Target, acetolactate synthase: MKLAAALVLAATPALAIDVPSGQPVDLQEVLVDEIGAETWLRFRFTAPQIARDGGHIGHAQAGPDMAFLCDTLVIPYMAQYALAGDMIVISLADRVTEFGAVDPDATQFFEAFRVNGDTCIWEAL

Starting binder, a nanobody: QVQLQESGGGLVQAGGSLRLSCVASGRSLSGFVMVWFRQAPGKERKFVAAIVRTRTYYAESVKGRFTISRDNAKNTVHLQMNSLKPEDTAVYYCHSWNLALGLSYWGKGTQVTVSS

The predicted pose of the binder on its target:
């Protein structure tokens, strides 16, 4: 059983972050996930426009959106809350989902990054 | 206080080029995200391009035609717009923010009109 803790998000300011695709995104939660000897920070967003039905944003457009969120939101968030992790995982889901639950109707994209200084470096998993 | 001033807009024929500039005064914005947005009449504001440190991001509709660049010594960001199309007609806004500092600034905008 994974122990995941939702961190209180204290000032995602009323910044609806405008990502390159123009789709709306909202931060659902931030989780600290221990995987072996590594700490993974999971930034889970909702993004209704990636839905298979009624949406129009595919992974090709969502990838740059996730990289942008890493550079502009995740890095400052980690500094503000003194968070550290070996891996950053950013996910978009077309609806609110519970971490670790299977929802066959939900569409989800994710990308992983390592932090080097103030920069997110994309990491193939 | 801090002001962002756009310049370089105007009327241009389709296929032409313009170079927009956004000059900041009152504070160095070297650690800030710098973004160009545009808003056509009756439409929502749309992302055009951003520069975060040295990494650049573009809306799909402008990729390959527009180039964002930054000169931190002059506190200026530029948008080089090539192969302009009538659908690029809009007011272009310079936006700057730093989430860690909780600061955000907007320019007043510059009109770009592309005639066919």
């Amino acid at each position: 059983m994974k122990l995941a803790a939702a961190l209180v998000l204290a000032a995602t300011p009323a910044l609806a972050i405008d990502v390159p695709s123009g789709q709306p995104v909202d931060l659902q939660e931030v989780l600290v996930d221990e995987i072996g000897a590594e700490t993974w920070l999971r930034f889970r967003f909702t993004a209704p426009q990636i839905a298979r039905d009624g949406g129009h944003i595919g992974h090709a457009q969502a990838g740059p959106d996730m990289a942008f969120l890493c550079d502009t939101l995740v890095i400052p968030y980690m500094a503000q809350y003194a968070l550290a992790g070996d891996m950053i995982v950013i996910s978009l889901a077309d609806r609110v989902t519970e971490f670790g639950a299977v929802d066959p109707d939900a569409t989800q994209f994710f990308e992983a990054f390592r932090v080097n200084g103030d920069t997110c470096i994309w990491e193939a998993l | 206080q801090v002001q962002l001033q756009e310049s370089g807009g105007g009327l241009v024929q389709a296929g032409g080029s313009l170079r927009l500039s956004c000059v900041a005064s009152g504070r160095s914005l070297s650690g800030f995200v710098m973004v160009w947005f545009r808003q056509a009449p009756g439409k929502e504001r749309k992302f055009v391009a951003a520069i975060v440190r040295t990494r650049t991001y573009y809306a799909e509709s402008v990729k390959g035609r527009f180039t964002i660049s930054r000169d931190n010594a002059k506190n200026t960001v530029h948008l080089q717009m090539n192969s302009l199309k009538p659908e690029d007609t809009a007011v272009y806004y310079c936006h700057s923010w730093n989430l860690a500092l909780g600061l955000s600034y907007w320019g007043k905008g510059t009109q770009v009109t592309v005639s066919s």

The site combines a target helix carrying Phe68, Asp71 and Thr72, a loop around Asp18, and a segment around Asp118. The binder's CDR2 supplies polar contacts through Arg53, Arg55 and Tyr57. Its Val33 in CDR1 and Trp97 and Leu99 in CDR3 rest on the helix, while its framework Phe37 and Phe47 meet the loop. Numbering runs sequentially along each chain and follows no antibody scheme.

All structures and binding outcomes here are computed predictions, not measurements. Each design modifies the parent sequence, meaning the best one so far.

## Design 1

Problem: How does the Gly102→Asn variant bind compared with the starting sequence?

Solution: It is predicted to bind more tightly. This CDR3 glycine has no stable contact, whereas asparagine grazes the target's Leu15. So light a touch explains little, though replacing glycine may also steady the loop. This becomes the parent sequence.

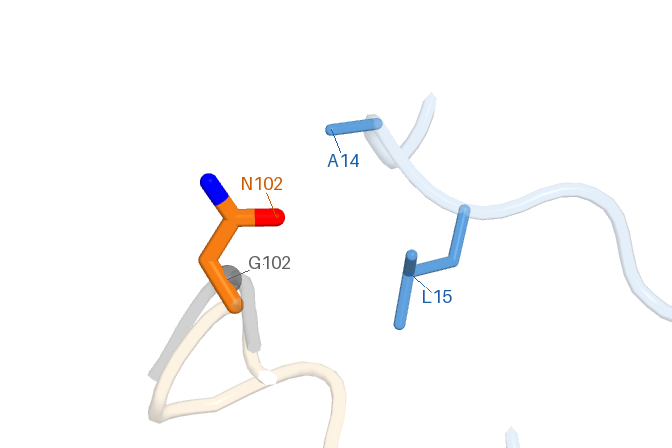
Gly102→Asn beside target Ala14 and Leu15, with the old side chain gray, the new one orange and target residues blue. In every panel, a dashed line is a polar contact in that particular model; the text goes by what most predictions agree on, which may be fewer bonds.

## Design 2

Problem: Does Arg53→Lys leave binding better or worse?

Solution: Far worse, by prediction. Both CDR2 side chains form a salt bridge with target Asp118, but the binder's neighboring Val52 loses contact with target Phe68. Positive charge alone seems insufficient, and arginine's shape may help seat the loop. Arg53 stays.

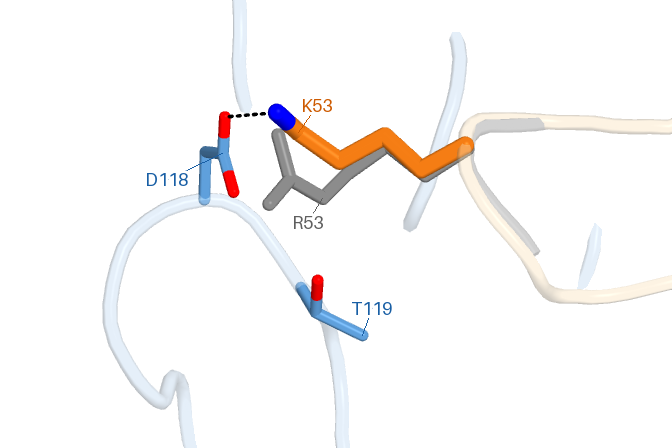
Arg53→Lys with target Asp118 and Thr119.

## Design 3

Problem: How would you rate Leu103→Ser for binding?

Solution: Very harmful, as modelled. This CDR3 leucine makes no lasting contact with the target, yet the serine variant cannot be placed reliably. Contacts do not explain the loss; perhaps leucine supports the loop's own shape. It is retained.

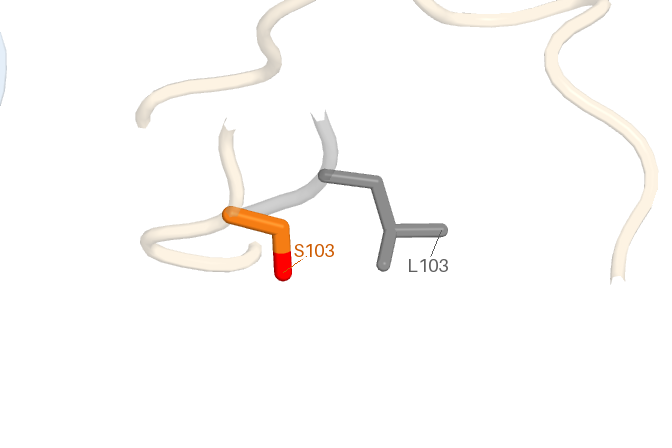
Leu103→Ser, with no target residue near enough to draw.

## Design 4

Problem: Where does a variant with Val33→Thr, Leu99→Phe and Ala100→Leu stand relative to the parent sequence?

Solution: Behind it in predicted binding. In CDR3, Phe99 trades target Leu15 for Pro13 and Tyr77, and Leu100 settles against target Pro76 and Gln80. However, the binder's Thr33 only skims target Thr72, where valine sits snugly, and its Trp97 leaves target Phe68. Central losses may outweigh gains at the edge. The parent sequence is unchanged.

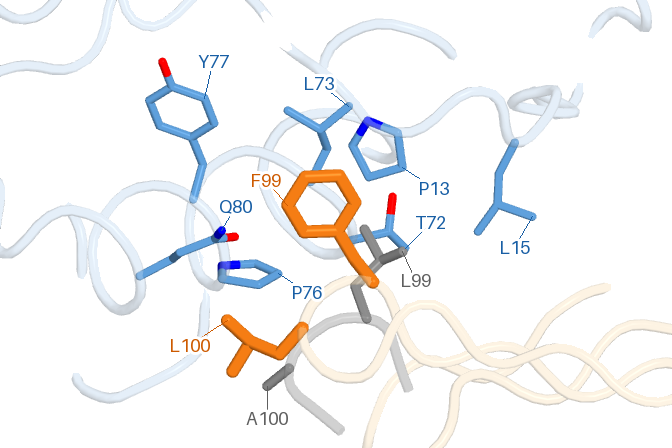
Leu99→Phe and Ala100→Leu with target Pro13, Leu73, Pro76, Tyr77 and Gln80.

## Design 5

Problem: With Asn102→Gln, is binding tightened or loosened?

Solution: Seemingly neither, in the prediction. The longer CDR3 amide brushes target Ala14 as well as Leu15, but the extra reach apparently adds little. The binder keeps Asn102.

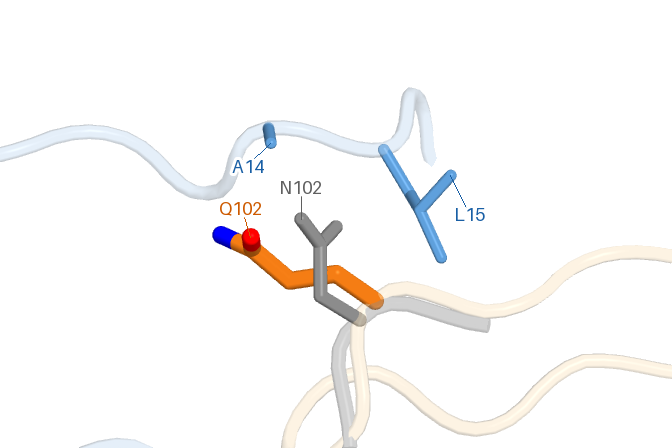
Asn102→Gln beside target Ala14 and Leu15.

## Design 6

Problem: How does a variant with Val52→Ile, Arg55→Lys and Leu103→Val bind compared with the parent sequence?

Solution: It is predicted to bind much more weakly, and no dependable arrangement emerges. In the parent's CDR2, Val52 fits against target Phe68 and Thr72, while Arg55 forms a salt bridge with target Asp71 and a hydrogen bond to the backbone of target Cys120. Lysine may struggle to serve both partners, but its effect cannot be separated from the other substitutions. None is kept.

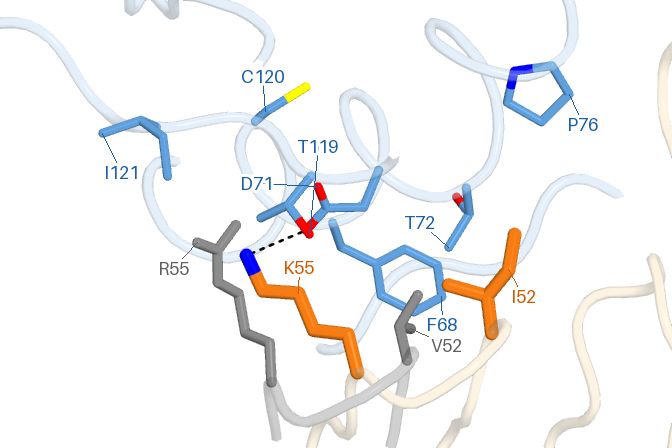
Arg55→Lys and Val52→Ile with target Phe68, Asp71, Thr72 and Cys120.

## Design 7

Problem: Do Val33→Thr, Trp97→Phe and Ala100→Leu leave binding better or worse?

Solution: Better, as computed. The binder's position 33 shifts from target Thr72 to Phe68. Its smaller Phe97 keeps target Thr72 and exchanges Leu15 and Phe68 for Ile17. Its Leu100 reaches target Gln80, and its Val52 gains target Asp71.

Design 4 shares the threonine and leucine, so the difference lies in shrinking binder position 97, keeping Leu99, or both. All three substitutions enter the parent sequence.

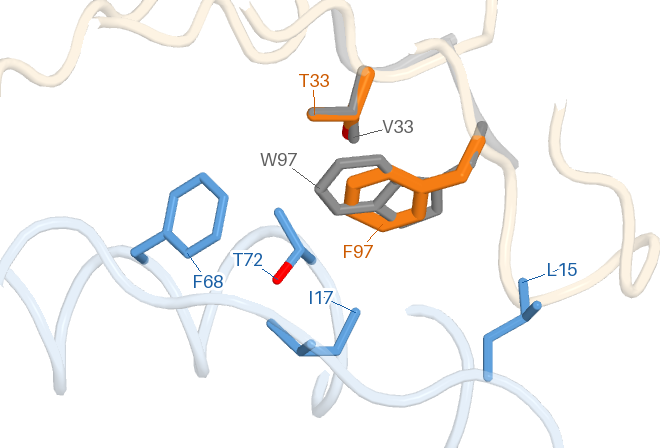
Trp97→Phe and Val33→Thr with target Leu15, Ile17, Phe68 and Thr72.

## Design 8

Problem: How would you rate Tyr57→Leu, Leu99→Met and Leu103→Ser together?

Solution: They are predicted to be very harmful, leaving the binder's placement uncertain. Leucine cannot reproduce the hydrogen bonds from Tyr57 to target Asp71 and the Ala67 backbone. Methionine alters a broad hydrophobic contact in CDR3, and Leu103→Ser is costly alone in Design 3. Several causes are plausible, and the set is dropped.

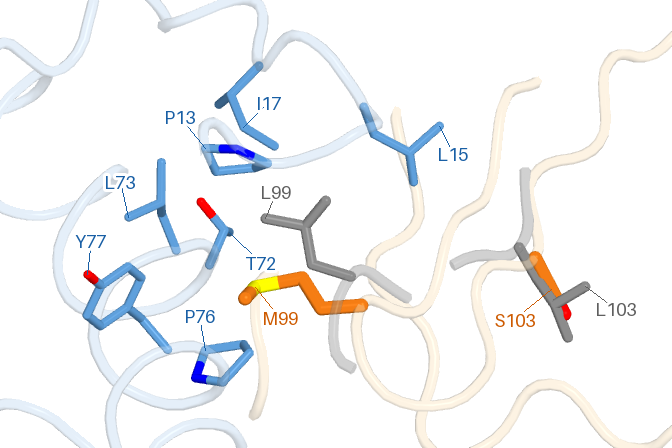
Leu99→Met and Leu103→Ser overlaid on the parent's pose, with target Pro13, Leu15, Ile17, Leu73 and Pro76.

## Design 9

Problem: Where do Arg55→His, Tyr57→Phe and Leu103→Phe put the binder relative to the parent sequence?

Solution: Far behind in modelled binding. His55 hydrogen-bonds to target Asp71 but loses the salt bridge and the bond to target Cys120. Phe57 preserves the ring's packing without tyrosine's hydrogen bonds. Phe103, like leucine, only grazes target Leu15. The lost CDR2 polar contacts are a likely cause, although CDR3 packing also shifts. Nothing carries forward.

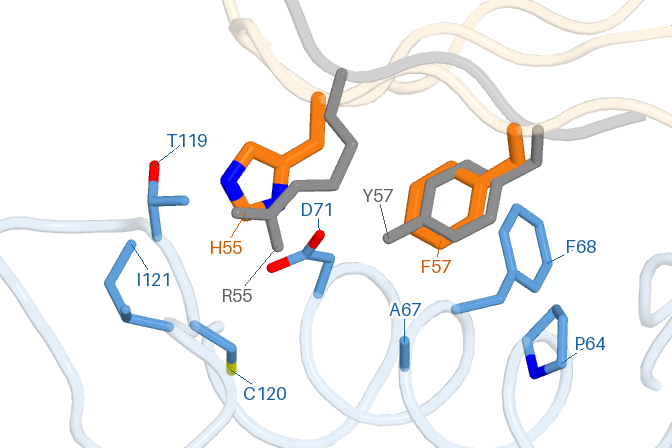
Tyr57→Phe and Arg55→His with target Ala67, Phe68, Asp71, Thr119 and Cys120.

## Design 10

Problem: With Arg55→Phe, Leu99→Trp and Leu100→Lys, is binding tightened or loosened?

Solution: Greatly loosened, by prediction, with no trustworthy complex to inspect. Phenylalanine cannot form arginine's salt bridge to target Asp71. In CDR3, tryptophan may crowd the space between the target's loop and helix, and lysine puts a charge where leucine meets target Gln80. All three are discarded.

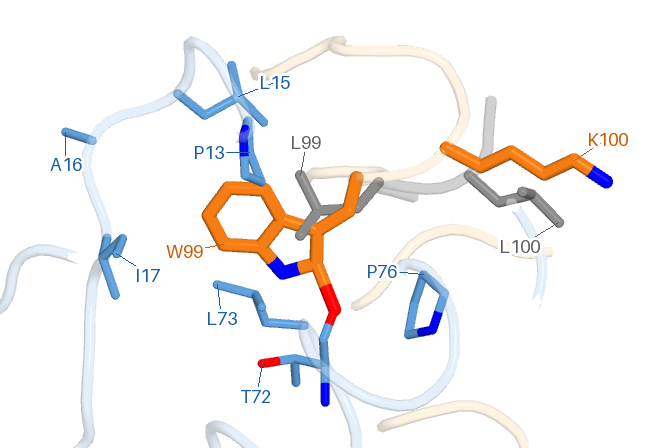
Leu99→Trp and Leu100→Lys with target Pro13, Leu15, Ile17, Leu73 and Pro76.

## Design 11

Problem: How does the Arg55→Thr variant bind compared with the parent sequence?

Solution: It is expected to bind more weakly. Short, neutral threonine only brushes target Asp71 and Thr119, giving up the salt bridge and the bond to target Cys120. The binder's Ser104 also loses its packing against target Leu15. This lone substitution suggests that arginine's reach and charge matter here, and Arg55 remains.

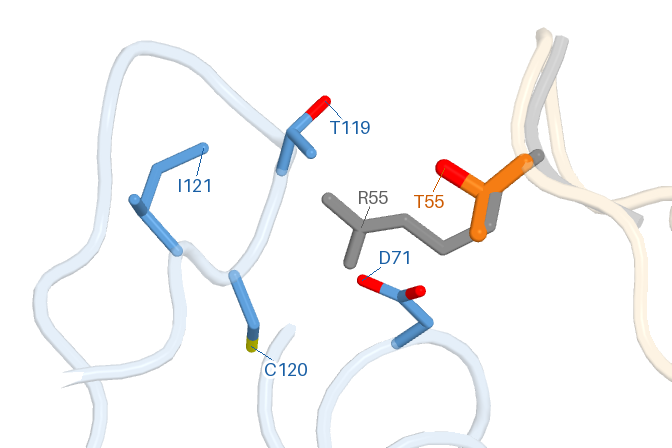
Arg55→Thr with target Asp71, Thr119, Cys120 and Ile121.

## Design 12

Problem: Does Ser104→Gly leave binding better or worse?

Solution: Worse, as modelled. This CDR3 serine rests against target Leu15, which glycine scarcely reaches, and the binder's Phe97 loses target Ile17. Removing the side chain may both reduce packing and make the loop more mobile. Serine is kept.

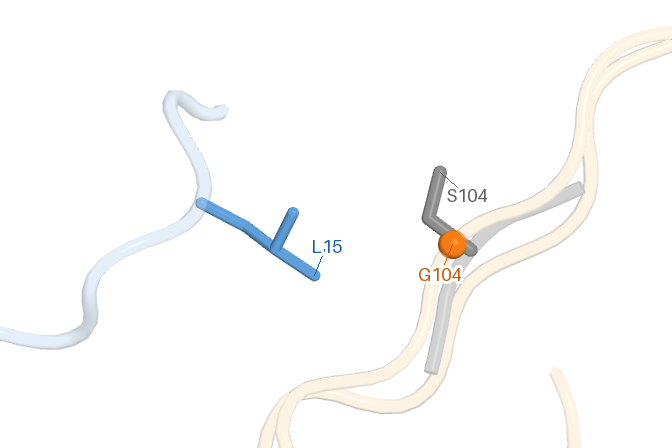
Ser104→Gly beside target Leu15.

## Design 13

Problem: How would you rate Tyr57→Phe, Asn102→Tyr and Leu103→Trp together?

Solution: Very harmful to predicted binding, and the complex has no well-defined geometry. Binder position 57 loses its hydrogen-bonding hydroxyl, while large rings replace CDR3 residues that only skim the target's loop near Leu15. Either change could be responsible. The parent sequence stands.

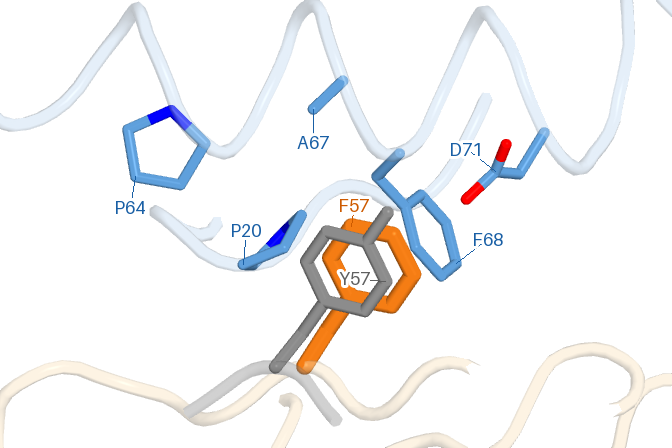
Tyr57→Phe with target Pro20, Ala67, Phe68 and Asp71.

## Design 14

Problem: Where does a variant with Ala59→Ile, Phe97→Thr and Leu99→Tyr stand relative to the parent sequence?

Solution: Ahead in predicted binding. Tyr99 keeps target Pro13, Leu15 and Ile17, trades Leu73 and Pro76 for Thr72, and adds a hydrogen bond to the target's Asp18 backbone. Thr97 gives up target Ile17 and Thr72 and only grazes Leu15, possibly making room for the tyrosine. In CDR2, Ile59 touches target Pro20 as lightly as alanine does.

Elsewhere, the binder's Thr33 gains a hydrogen bond to target Thr72, and its Arg53 bonds to the target's Asp71 backbone and leans on Ile75, although its Tyr57 leaves target Pro20. No single substitution can take the credit, and all three join the parent sequence.

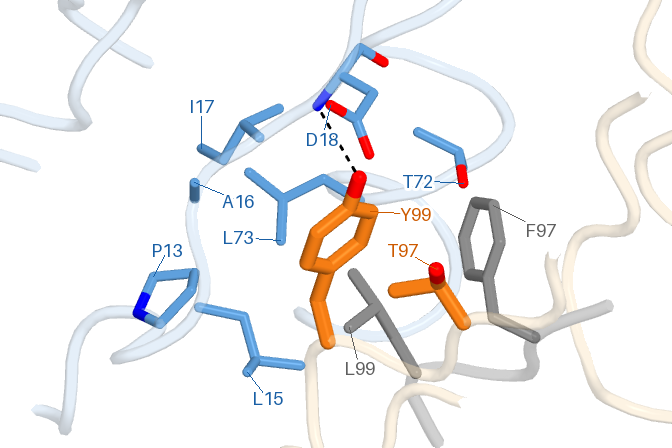
Leu99→Tyr and Phe97→Thr with target Pro13, Leu15, Ile17, Asp18 and Thr72.

## Design 15

Problem: With Tyr57→Ile, Tyr99→Leu and Leu100→Ile, is binding tightened or loosened?

Solution: Sharply loosened, as computed, with no reliable binding orientation. Aliphatic side chains cannot supply the tyrosines' hydrogen bonds to target Ala67, Asp71 and Asp18. Isoleucine may also fit less well where Leu100 lies along target Pro76, Tyr77 and Gln80. Earlier parents accommodate Leu99, though with an aromatic residue at binder position 97. The set is not adopted.

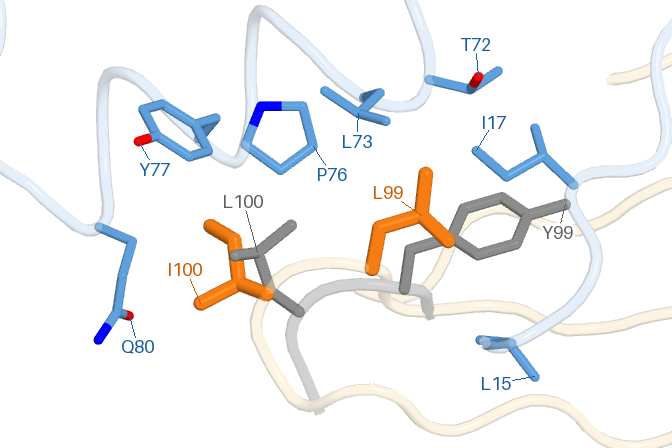
Tyr99→Leu and Leu100→Ile with target Leu15, Ile17, Pro76, Tyr77 and Gln80.

## Design 16

Problem: How does the Thr33→Met variant bind compared with the parent sequence?

Solution: Its predicted binding is much weaker. The CDR1 methionine contacts target Phe68 and Thr72 but loses the hydrogen bond to the latter. The binder's Val52 also leaves target Phe68 and Asp71, and its Arg53 leaves target Ile75, suggesting that the longer side chain displaces CDR2. New contacts, from binder His95 to target Asp18 and from binder Tyr99 to target Leu73, apparently do not compensate. Thr33 stays.

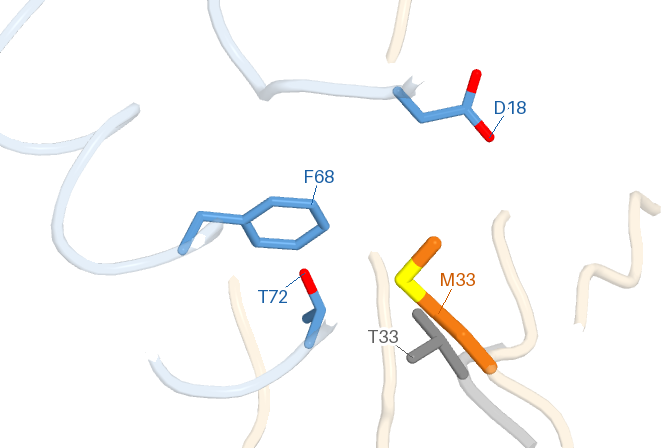
Thr33→Met with target Asp18, Phe68 and Thr72.

## Design 17

Problem: Do Arg53→Thr, Tyr57→Lys and Thr97→Ala leave binding better or worse?

Solution: Far worse in the prediction, which settles on no clear complex. Threonine cannot maintain the salt bridge to target Asp118, and lysine lacks the ring that lies on the target's helix. These CDR2 changes probably matter more than trimming the binder's lightly engaged Thr97, but none is tested alone. The parent sequence is retained.

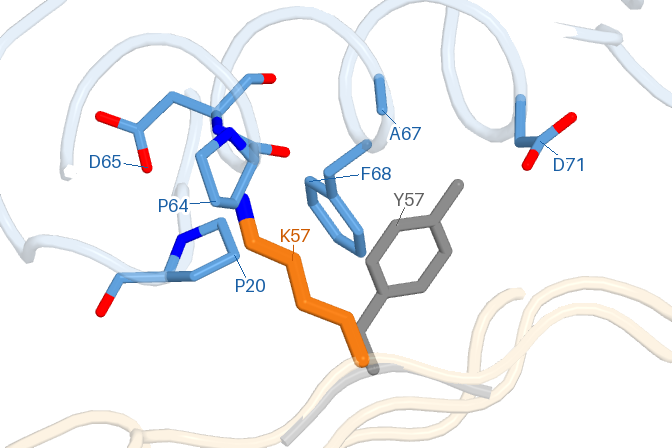
Tyr57→Lys overlaid on the parent's pose, with target Pro20, Ala67, Phe68 and Asp71.

## What the predictions favor

The best sequence overall is that of Design 14: QVQLQESGGGLVQAGGSLRLSCVASGRSLSGFTMVWFRQAPGKERKFVAAIVRTRTYYIESVKGRFTISRDNAKNTVHLQMNSLKPEDTAVYYCHSTNYLLNLSYWGKGTQVTVSS

It carries Val33→Thr, Ala59→Ile, Trp97→Thr, Leu99→Tyr, Ala100→Leu and Gly102→Asn. Its interface is confidently modelled, and its predicted binding is far better than at the start.

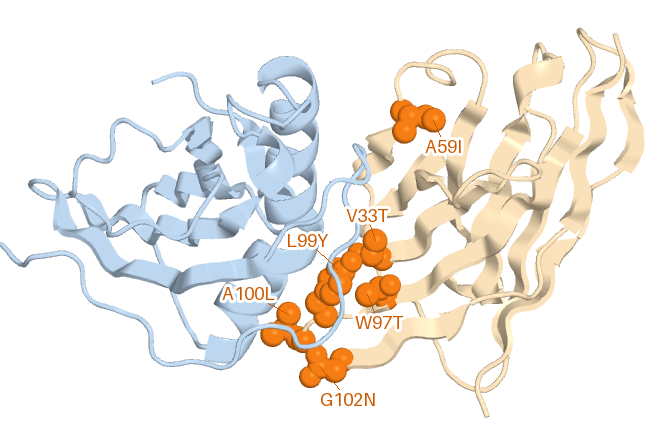
The final complex, with the target pale blue, the binder pale orange and side chains that differ from the start as orange spheres.

The predictions favor a polar anchor in the binder's CDR2: arginine at 53 for target Asp118, arginine at 55 for target Asp71 and the Cys120 backbone, and tyrosine at 57 to both cover and hydrogen-bond to the helix. Around target Phe68, they favor hydrophobic packing from the binder's Phe47, Ala50 and Val52, with a compact threonine at 33 that can bond to target Thr72.

In CDR3, the favored combination pairs a small residue at 97 with tyrosine at 99, which spans the target's loop and helix. Leucine at 100 extends the packing along the helix. Asparagine at 102, which in the final complex bonds to the target's Ala14 backbone, and serine at 104, against target Leu15, both fare better than glycine.

The predictions argue against replacing either CDR2 arginine, even with lysine at 53, and against a long side chain at 33 or serine at 103. Every design lacking the binder's Tyr57 also fares far worse, though always alongside other substitutions, so keeping both its ring and its hydroxyl is the safer choice.